# Mutating a minibinder against a Paenibacillus acetyltransferase

The target was an acetyltransferase (GNAT) family protein from Paenibacillus.

Target sequence: MDIVRLKPSQWLQWRSRLVSFAKRFGDRRLTAGGLHALQHAGDPLQGVASSTITVAIAHEAGKLIGFAFAKEAGEAACVIAVRPEARGHGVGRKLIAELIEACDGSLCCFVACDNAASMQLFFRAGLKAVGLHTGPTGKPTLRFETDGFKKNPDVQQPSLPVKEANAWQSPC

Starting binder sequence: MSHEELVKELKELFGEYADKYDEKKFKQLQKNIIENFIDKSLKDFIDYLKKQGVEKFLDDVLPKKQ

The two are predicted to dock like this:
């Protein structure tokens, strides 16, 4: 089984496949905001200069086993999906480790309190629960962070409407 | 509230329902929460569980005892 980070030139080629995989194996945890961010990954028409997107895939013998996606080190989106039969073999943890490395050691993710599988995954990956928030749908949601998370390593200030429209950017 | 007091309170809340769930998974969940929540988040989580319902949370995240 191989874990690889996709290059920017590969995102448009993979996007449809990853969206379909997340819908099938995301266990109804894919938010509208997470889906939107994934559907537009690598889209040149967005015009935003400072978005940072990372995609890691796990594959075996040509079969997609899982993937992880982060936008803005997880602040804008964090999506992880692994085939059920491959769970418990460290695939999700390896995918998260790849995202953390790509984001210079800073990753955050939002996990609904009723999502035990994701909570346990992030505990095993070494992230800490640092906040409890009300999610976009009113659902209680935990914020997980890597140790020493840096919120603003080199982020261009977005225009005012982006901050005010933050609800669609919620990763959970 | 001290970390010790928060841990005691969480254990008391969960302990009322311990007999309904798989013992190993119940203990592991409790341990993971105690070890991986910062104290502020643990306090907020306990307060939320008191409002939302501790049993509802545990039913959502743990398998029942056989």
């Amino acid at each position: 089984m191989d874990i690889v980070r996709l290059k920017p030139s590969q995102w448009l080629q993979w996007r449809s496949r990853l969206v379909s995989f997340a819908k099938r194996f995301g266990d109804r945890r894919l938010t509208a905001g997470g889906l939107h961010a994934l559907q537009h990954a690598g889209d040149p028409l967005q015009g935003v200069a400072s978005s940072t997107i990372t995609v890691a895939i796990a594959h075996e013998a040509g079969k997609l086993i899982g993937f992880a996606f982060a936008k803005e080190a997880g602040e804008a989106a964090c999506v992880i999906a692994v085939r059920p039969e491959a769970r418990g073999h460290g695939v999700g943890r390896k995918l998260i480790a790849e995202l953390i490395e790509a984001c210079d050691g800073s990753l955050c993710c939002f996990v609904a309190c009723d999502n035990a599988a994701s909570m346990q995954l992030f505990f095993r990956a070494g992230l800490k629960a640092v906040g409890l928030h009300t999610g976009p749908t009113g659902k209680p949601t935990l914020r997980f962070e890597t140790d020493g998370f840096k919120k603003n390593p080199d982020v261009q200030q977005p225009s005012l409407p982006v901050k005010e429209a933050n609800a669609w950017q919620s990763p959970c | 509230m001290s970390h010790e007091e928060l841990v005691k309170e969480l254990k008391e809340l969960f302990g009322e329902y311990a007999d309904k769930y798989d013992e190993k998974k119940f203990k592991q969940l409790q341990k993971n929460i105690i070890e991986n929540f910062i104290d502020k988040s643990l306090k907020d989580f306990i307060d939320y569980l008191k409002k939302q319902g501790v049993e509802k949370f545990l039913d959502d995240v743990l398998p029942k005892k056989q």

All structures and binding effects here are computed estimates, and only experiments could confirm them.

## Round 1: Ile38Asp

With Ile38Asp introduced, the binder's predicted affinity for the target fell sharply. Ile38, in a binder loop, had rested against the target's Val130 and made a backbone-to-backbone hydrogen bond with Ala129 on the same strand. The mutant could not be placed reliably, perhaps because a carboxylate is a poor partner for valine's hydrocarbon.

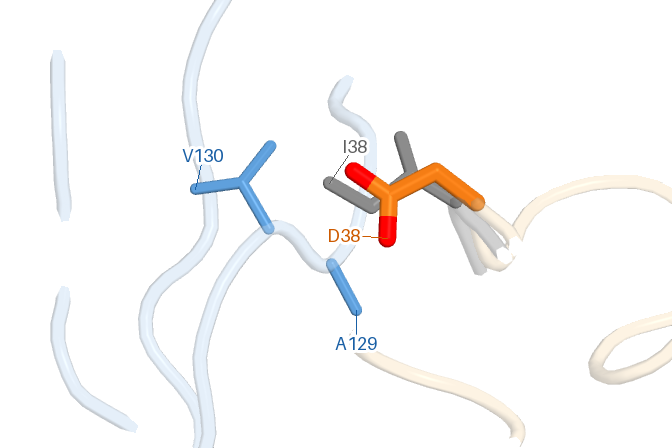
Ile38Asp overlaid on the parent's pose, with the old side chain in gray, the new one in orange and the target's Ala129 and Val130 in blue. Here and below, any dashes link polar atoms that lie close in one sampled model; the discussion ignores those that don't recur across predictions.

## Round 2: Asp44Gln

Asp44Gln made the binder a better predicted partner for the target. Asp44, in the binder's third helix, had simply leaned on the target's Leu132. Glutamine kept that contact and added a hydrogen bond to the Leu132 backbone, plausibly because it is longer and its amide can donate one. The gain came although the binder's Asn36 and Ser41 lost hydrogen bonds seen earlier. This design became the parent sequence.

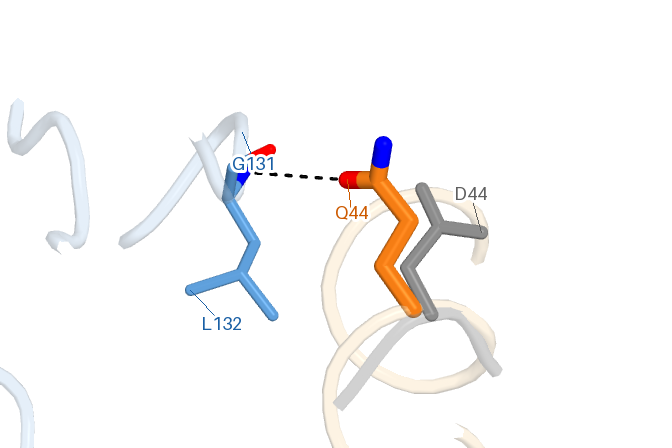
Asp44Gln beside the target's Gly131 and Leu132.

## Round 3: Ile38Leu

What Ile38Leu produced was much weaker predicted binding. Ile38's contacts with the target's Ala129 and Val130 gave way to an uncertain complex. Leucine matches isoleucine in size and is similarly hydrophobic, so shape probably mattered. Isoleucine's beta branch favors an extended backbone suited to pairing with a strand, and both leucine and aspartate lack it.

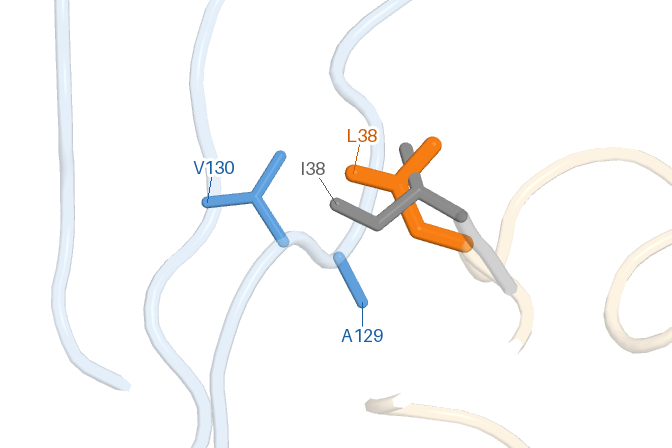
Ile38Leu near the target's Ala129 and Val130.

## Round 4: Phe57Trp

With Phe57Trp in place, modelled affinity fell. Phe57, in the binder's fourth helix, had only grazed the target's Cys113 and Met119. Tryptophan lay against Ala116 and Met119 and hydrogen-bonded to the Cys113 backbone, but the binder's Val61 lost contact with the target's Asp114. The larger ring may have disturbed the seating of the helix.

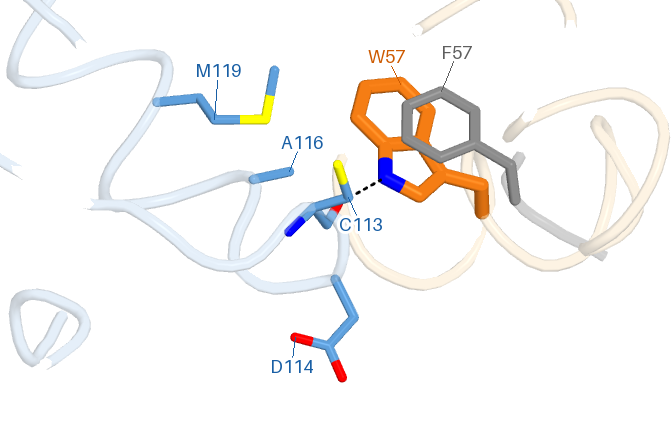
Phe57Trp among the target's Cys113, Asp114, Ala116 and Met119.

## Round 5: Phe57Tyr

Phe57Tyr made the binder bind far worse in the prediction. Where phenylalanine had brushed the target's Cys113 and Met119, tyrosine yielded no dependable arrangement. Its hydroxyl adds length and polarity, which this largely nonpolar spot may not have accommodated.

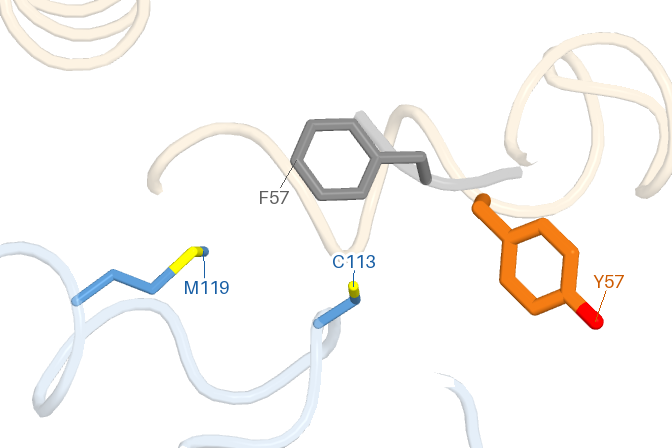
Phe57Tyr overlaid on the parent's pose, with the target's Cys113 and Met119.

## Round 6: Asp19Lys

The result of Asp19Lys was tighter predicted binding. Neither residue at this position in the binder's first helix touched the target consistently, so the contacts did not explain the gain. The charge reversal joined Gln44 in the parent sequence.

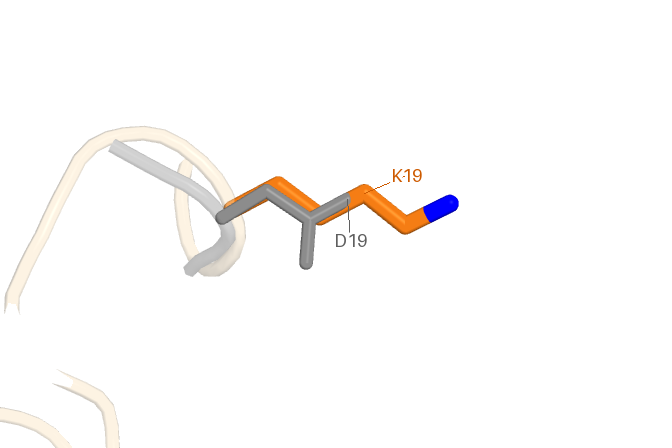
Asp19Lys, with no target residue close enough to be drawn.

## Round 7: Ile33Ser

With Ile33Ser introduced, computed affinity dropped steeply. Ile33, in the binder's second helix, had made only glancing contact with the target's Phe123, yet the mutant found no convincing placement. The isoleucine may have supported the binder's own hydrophobic core, a job that small, polar serine does poorly.

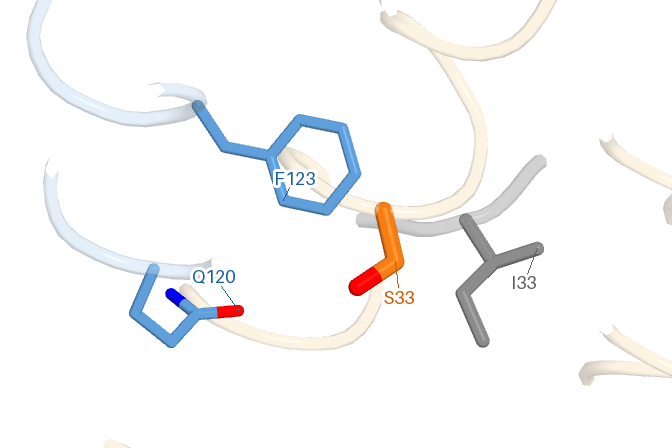
Ile33Ser near the target's Gln120 and Phe123.

## Round 8: Ile38Asp

Ile38Asp, now on a parent carrying Lys19 and Gln44, again made predicted binding far worse. Isoleucine had still paired with the target's Ala129 and covered Val130, whereas aspartate left the complex poorly defined. Gains elsewhere had not made this loop position tolerant.

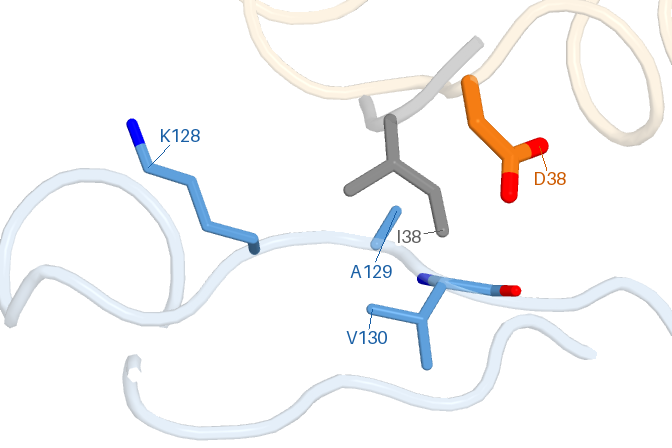
Ile38Asp near the target's Lys128, Ala129 and Val130.

## Round 9: Ser41Ala

What Ser41Ala produced was stronger modelled binding. In the parent, Ser41 of the binder's third helix had hydrogen-bonded to the backbone of the target's Ala129 and touched Val130 and Gly131. Alanine gave up the bond and nestled against all of these residues. A methyl group probably suited the close approach, being cheaper to bury than a hydroxyl, and alanine also favors helices. Ala41 was carried forward.

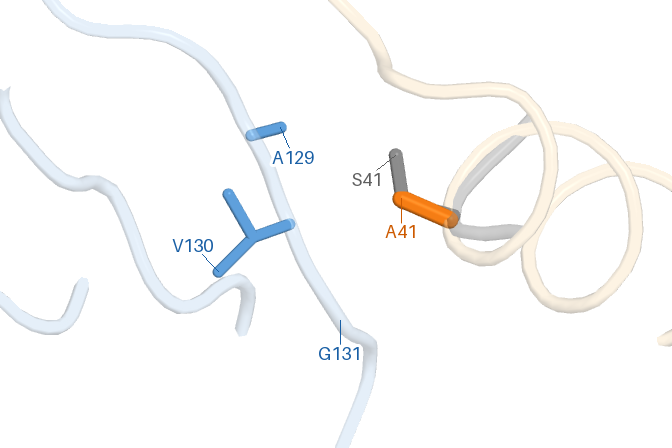
Ser41Ala against the target's Ala129, Val130 and Gly131.

## Round 10: Gln44Asp

With Gln44Asp restoring the original residue, predicted affinity fell. Aspartate still touched the target's Leu132, but the hydrogen bond to its backbone disappeared. This mirrored round 2 and supported the inference that the bond was useful. Gln44 stayed.

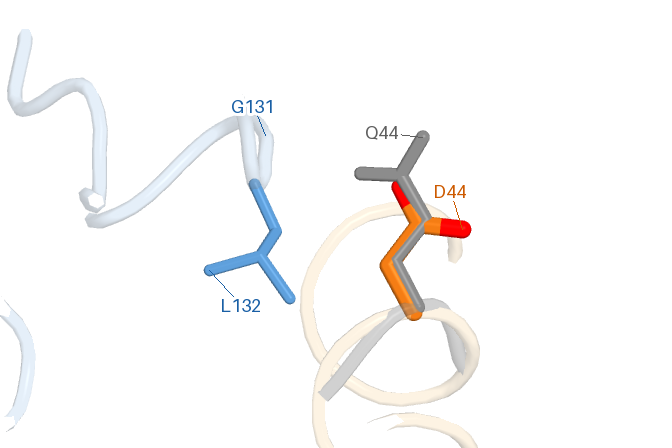
Gln44Asp beside the target's Gly131 and Leu132.

## Round 11: Phe45Leu

Phe45Leu made the binder a poorer partner in the model. Phe45, in the binder's third helix, had lightly touched the target's Cys113 and Leu132, while leucine brushed only Leu132. The binder's Ala41 also lost the target's Ala129, and its Val61 lost Asp114 and Ala116. These scattered losses suggested that the ring had helped hold the binding face in shape.

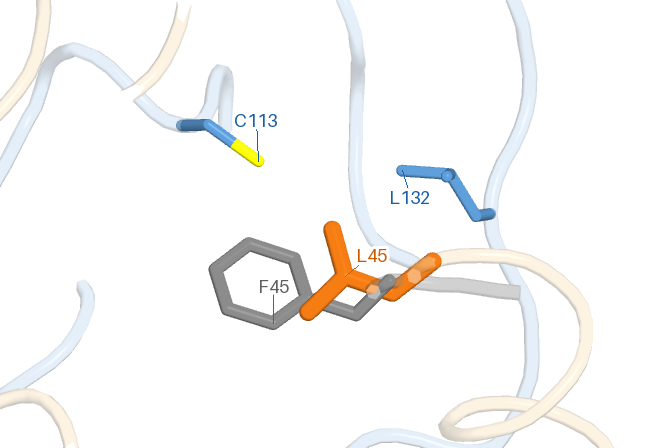
Phe45Leu near the target's Cys113 and Leu132.

## Round 12: Asn36Tyr

Asn36Tyr brought tighter computed binding. Asn36, in the binder's second helix, had touched the target's Phe123 and paired through its backbone with Ala129. Tyrosine preserved both interactions and reached Gly126 and Lys128, which the binder's Ile38 now contacted too. The broad ring probably helped by covering more surface, since aromatic rings lie well against glycine and the hydrocarbon stem of lysine. Tyr36 entered the parent sequence.

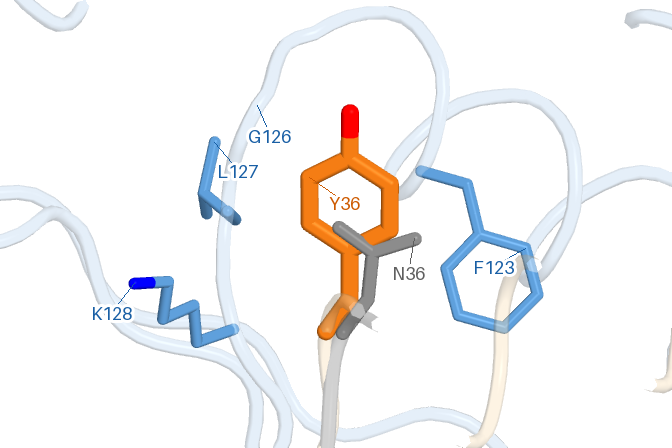
Asn36Tyr with the target's Phe123, Gly126, Leu127 and Lys128.

## Round 13: Val61Glu

With Val61Glu introduced, expected affinity declined. Val61, in the binder's fourth helix, had rested on the target's Asp114, Ala116 and Met119. Of these, glutamate kept only Ala116, while forming hydrogen bonds to Gln120 and the backbone of Ala116 and Ala117. Contacts shifted elsewhere in both directions, with the binder's Phe57 and Asp60 among those losing partners. The new bonds apparently did not repay the lost packing and the cost of a charge near the target's Asp114.

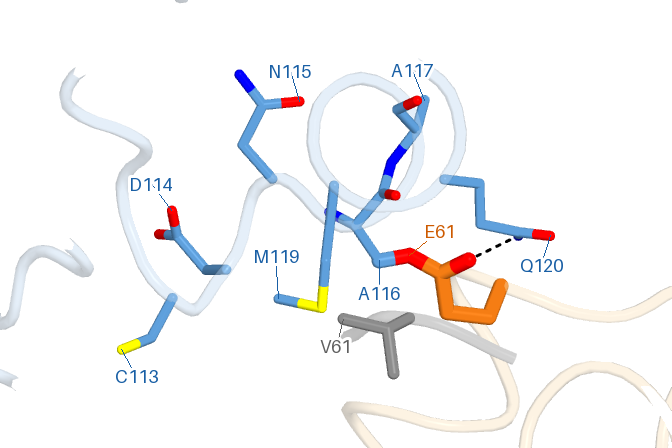
Val61Glu beside the target's stretch from Cys113 to Ala117, plus Met119 and Gln120.

## Round 14: Phe45Arg

Phe45Arg made the binder bind much worse by prediction. Phenylalanine's light contacts with the target's Cys113 and Leu132 were replaced by a complex too uncertain to interpret. If the ring supported the binding face, a flexible, charged chain would be an even poorer substitute than leucine.

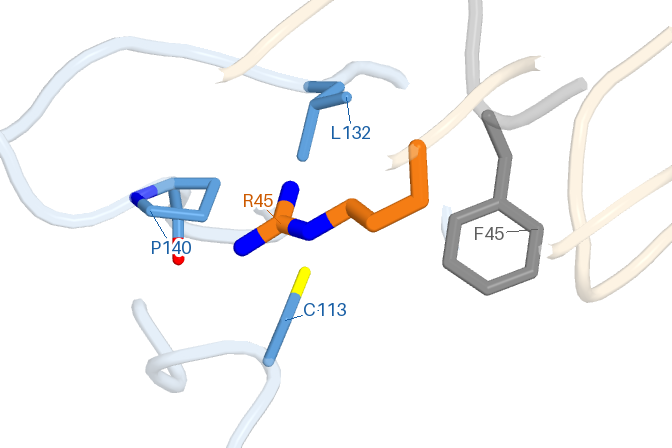
Phe45Arg overlaid on the parent's pose, with the target's Cys113, Leu132 and Pro140.

## Round 15: Phe37Trp

What Phe37Trp produced was far weaker predicted binding. Phe37, in the binder loop beside Ile38, had sat in a hydrophobic patch formed by the target's Phe123, Ala129 and Leu142. Tryptophan touched the same residues, but the binder's Tyr36, Ala41 and Phe57 lost the target's Gly126, Ala129 and Met119, respectively. The extra bulk may have wedged the surfaces apart.

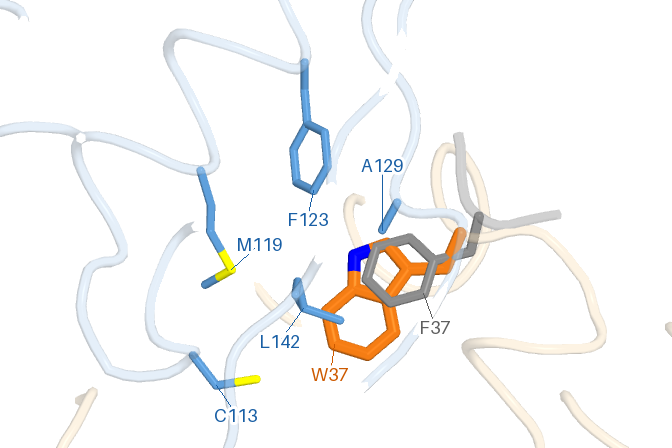
Phe37Trp among the target's Cys113, Met119, Phe123, Ala129 and Leu142.

## Round 16: Asn32Thr

With Asn32Thr in place, modelled affinity fell a long way. Both residues touched the target's Phe123 from the binder's second helix, so that contact did not explain the drop. The binder's Tyr36, Ala41 and Phe57 each lost a partner, and its Asp60 came close to the like-charged Asp114 of the target. Beta-branched threonine may have sat awkwardly in the helix and shifted the binder.

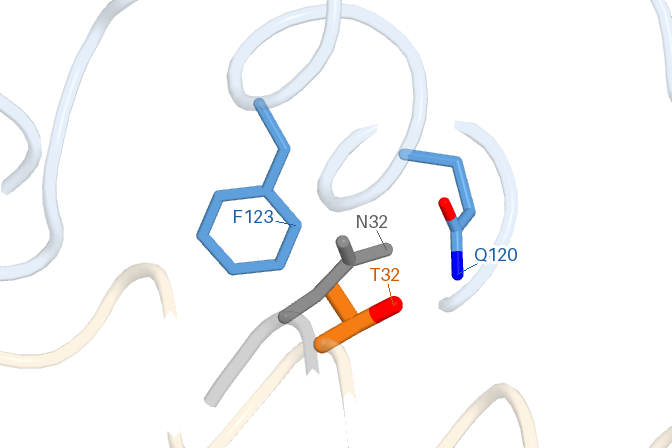
Asn32Thr near the target's Gln120 and Phe123.

## Round 17: Ala41Ile

Ala41Ile made the binder a far poorer predicted partner. Like alanine, isoleucine touched the target's Ala129, Val130 and Gly131. However, the binder's Gln44 lost its hydrogen bond, Tyr48 lost the target's Leu132, and Ile38 lost Lys128. Read alongside round 9, this suggested room for only a small side chain, with a larger one propping the helix off the strand.

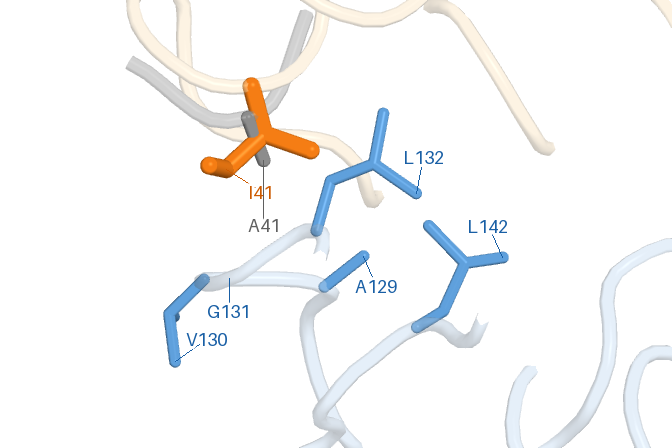
Ala41Ile with the target's Ala129, Val130, Gly131, Leu132 and Leu142.

## Round 18: Phe37Tyr

The outcome of Phe37Tyr was much weaker computed binding. Tyrosine retained the contacts with the target's Phe123, Ala129 and Leu142, but the binder's Tyr36 lost Gly126, and its Phe57 and Val61 lost Met119. Like tryptophan, tyrosine adds both size and a polar group, and the patch seemed unable to accept the combination.

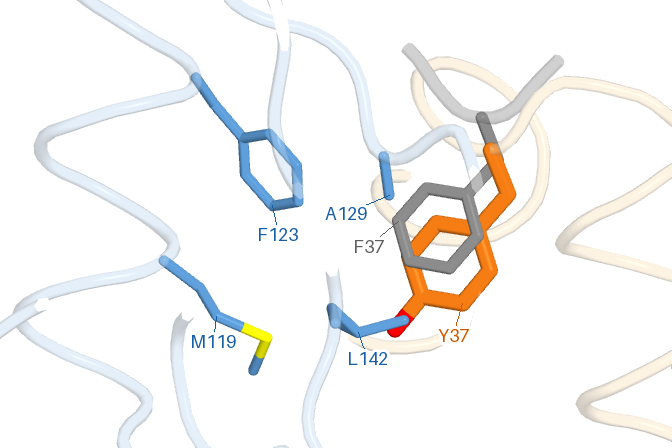
Phe37Tyr among the target's Met119, Phe123, Ala129 and Leu142.

## Round 19: Phe57Ala

With Phe57Ala introduced, predicted affinity fell steeply. Phe57 had by now settled against the target's Cys113 and Met119, and without its ring no credible complex emerged. Alanine probably left a gap. Since tryptophan and tyrosine had also done worse, the position appeared to need a nonpolar group of about phenylalanine's size.

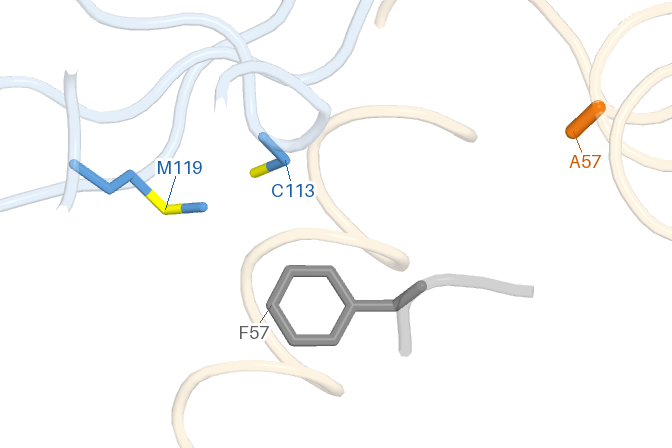
Phe57Ala overlaid on the parent's pose, with the target's Cys113 and Met119.

## The final design

The best design was the parent sequence from round 12, carrying Asp19Lys/Asn36Tyr/Ser41Ala/Asp44Gln. It was predicted to bind far better than the starting binder, with a confidently modelled interface.

Final binder sequence: MSHEELVKELKELFGEYAKKYDEKKFKQLQKNIIEYFIDKALKQFIDYLKKQGVEKFLDDVLPKKQ

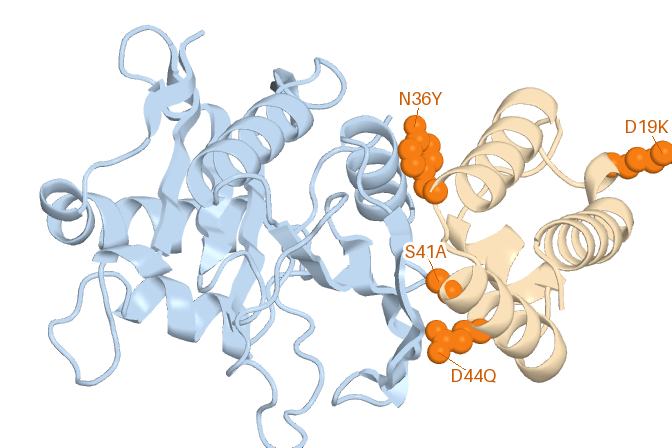
The final complex, with the target in pale blue, the binder in pale orange and the side chains that differ from the start as orange spheres.

## What the predictions favored

The predictions favored a binder that paired its backbone with the target's Ala129 through positions 36 and 38, and placed closely fitted side chains around that pairing. The binder's Phe37 suited the hydrophobic patch of Phe123, Ala129 and Leu142, beta-branched Ile38 covered Val130, and the broad ring of Tyr36 extended to Gly126 and Lys128.

Farther along the target's strand, binder position 41 called for a small nonpolar residue, and position 44 for an amide able to reach the Leu132 backbone. The binder's Tyr48 covered the target's Leu132 and Pro140 but was never varied. Near the target's Cys113, Ala116 and Met119, the nonpolar Phe57 and Val61 of the binder were preferred. Its Asn32, Ile33 and Phe45 were worth keeping despite modest contact, and Lys19 helped for no visible reason.

The changes to avoid were charge at binder positions 38, 45 and 61, bulk at 41, and larger or more polar rings at 37 and 57, along with shrinking 33, 45 or 57. Even leucine for Ile38 was strongly disfavored, and an added hydrogen bond did not raise predicted affinity at 57 or 61, where it came with lost packing nearby.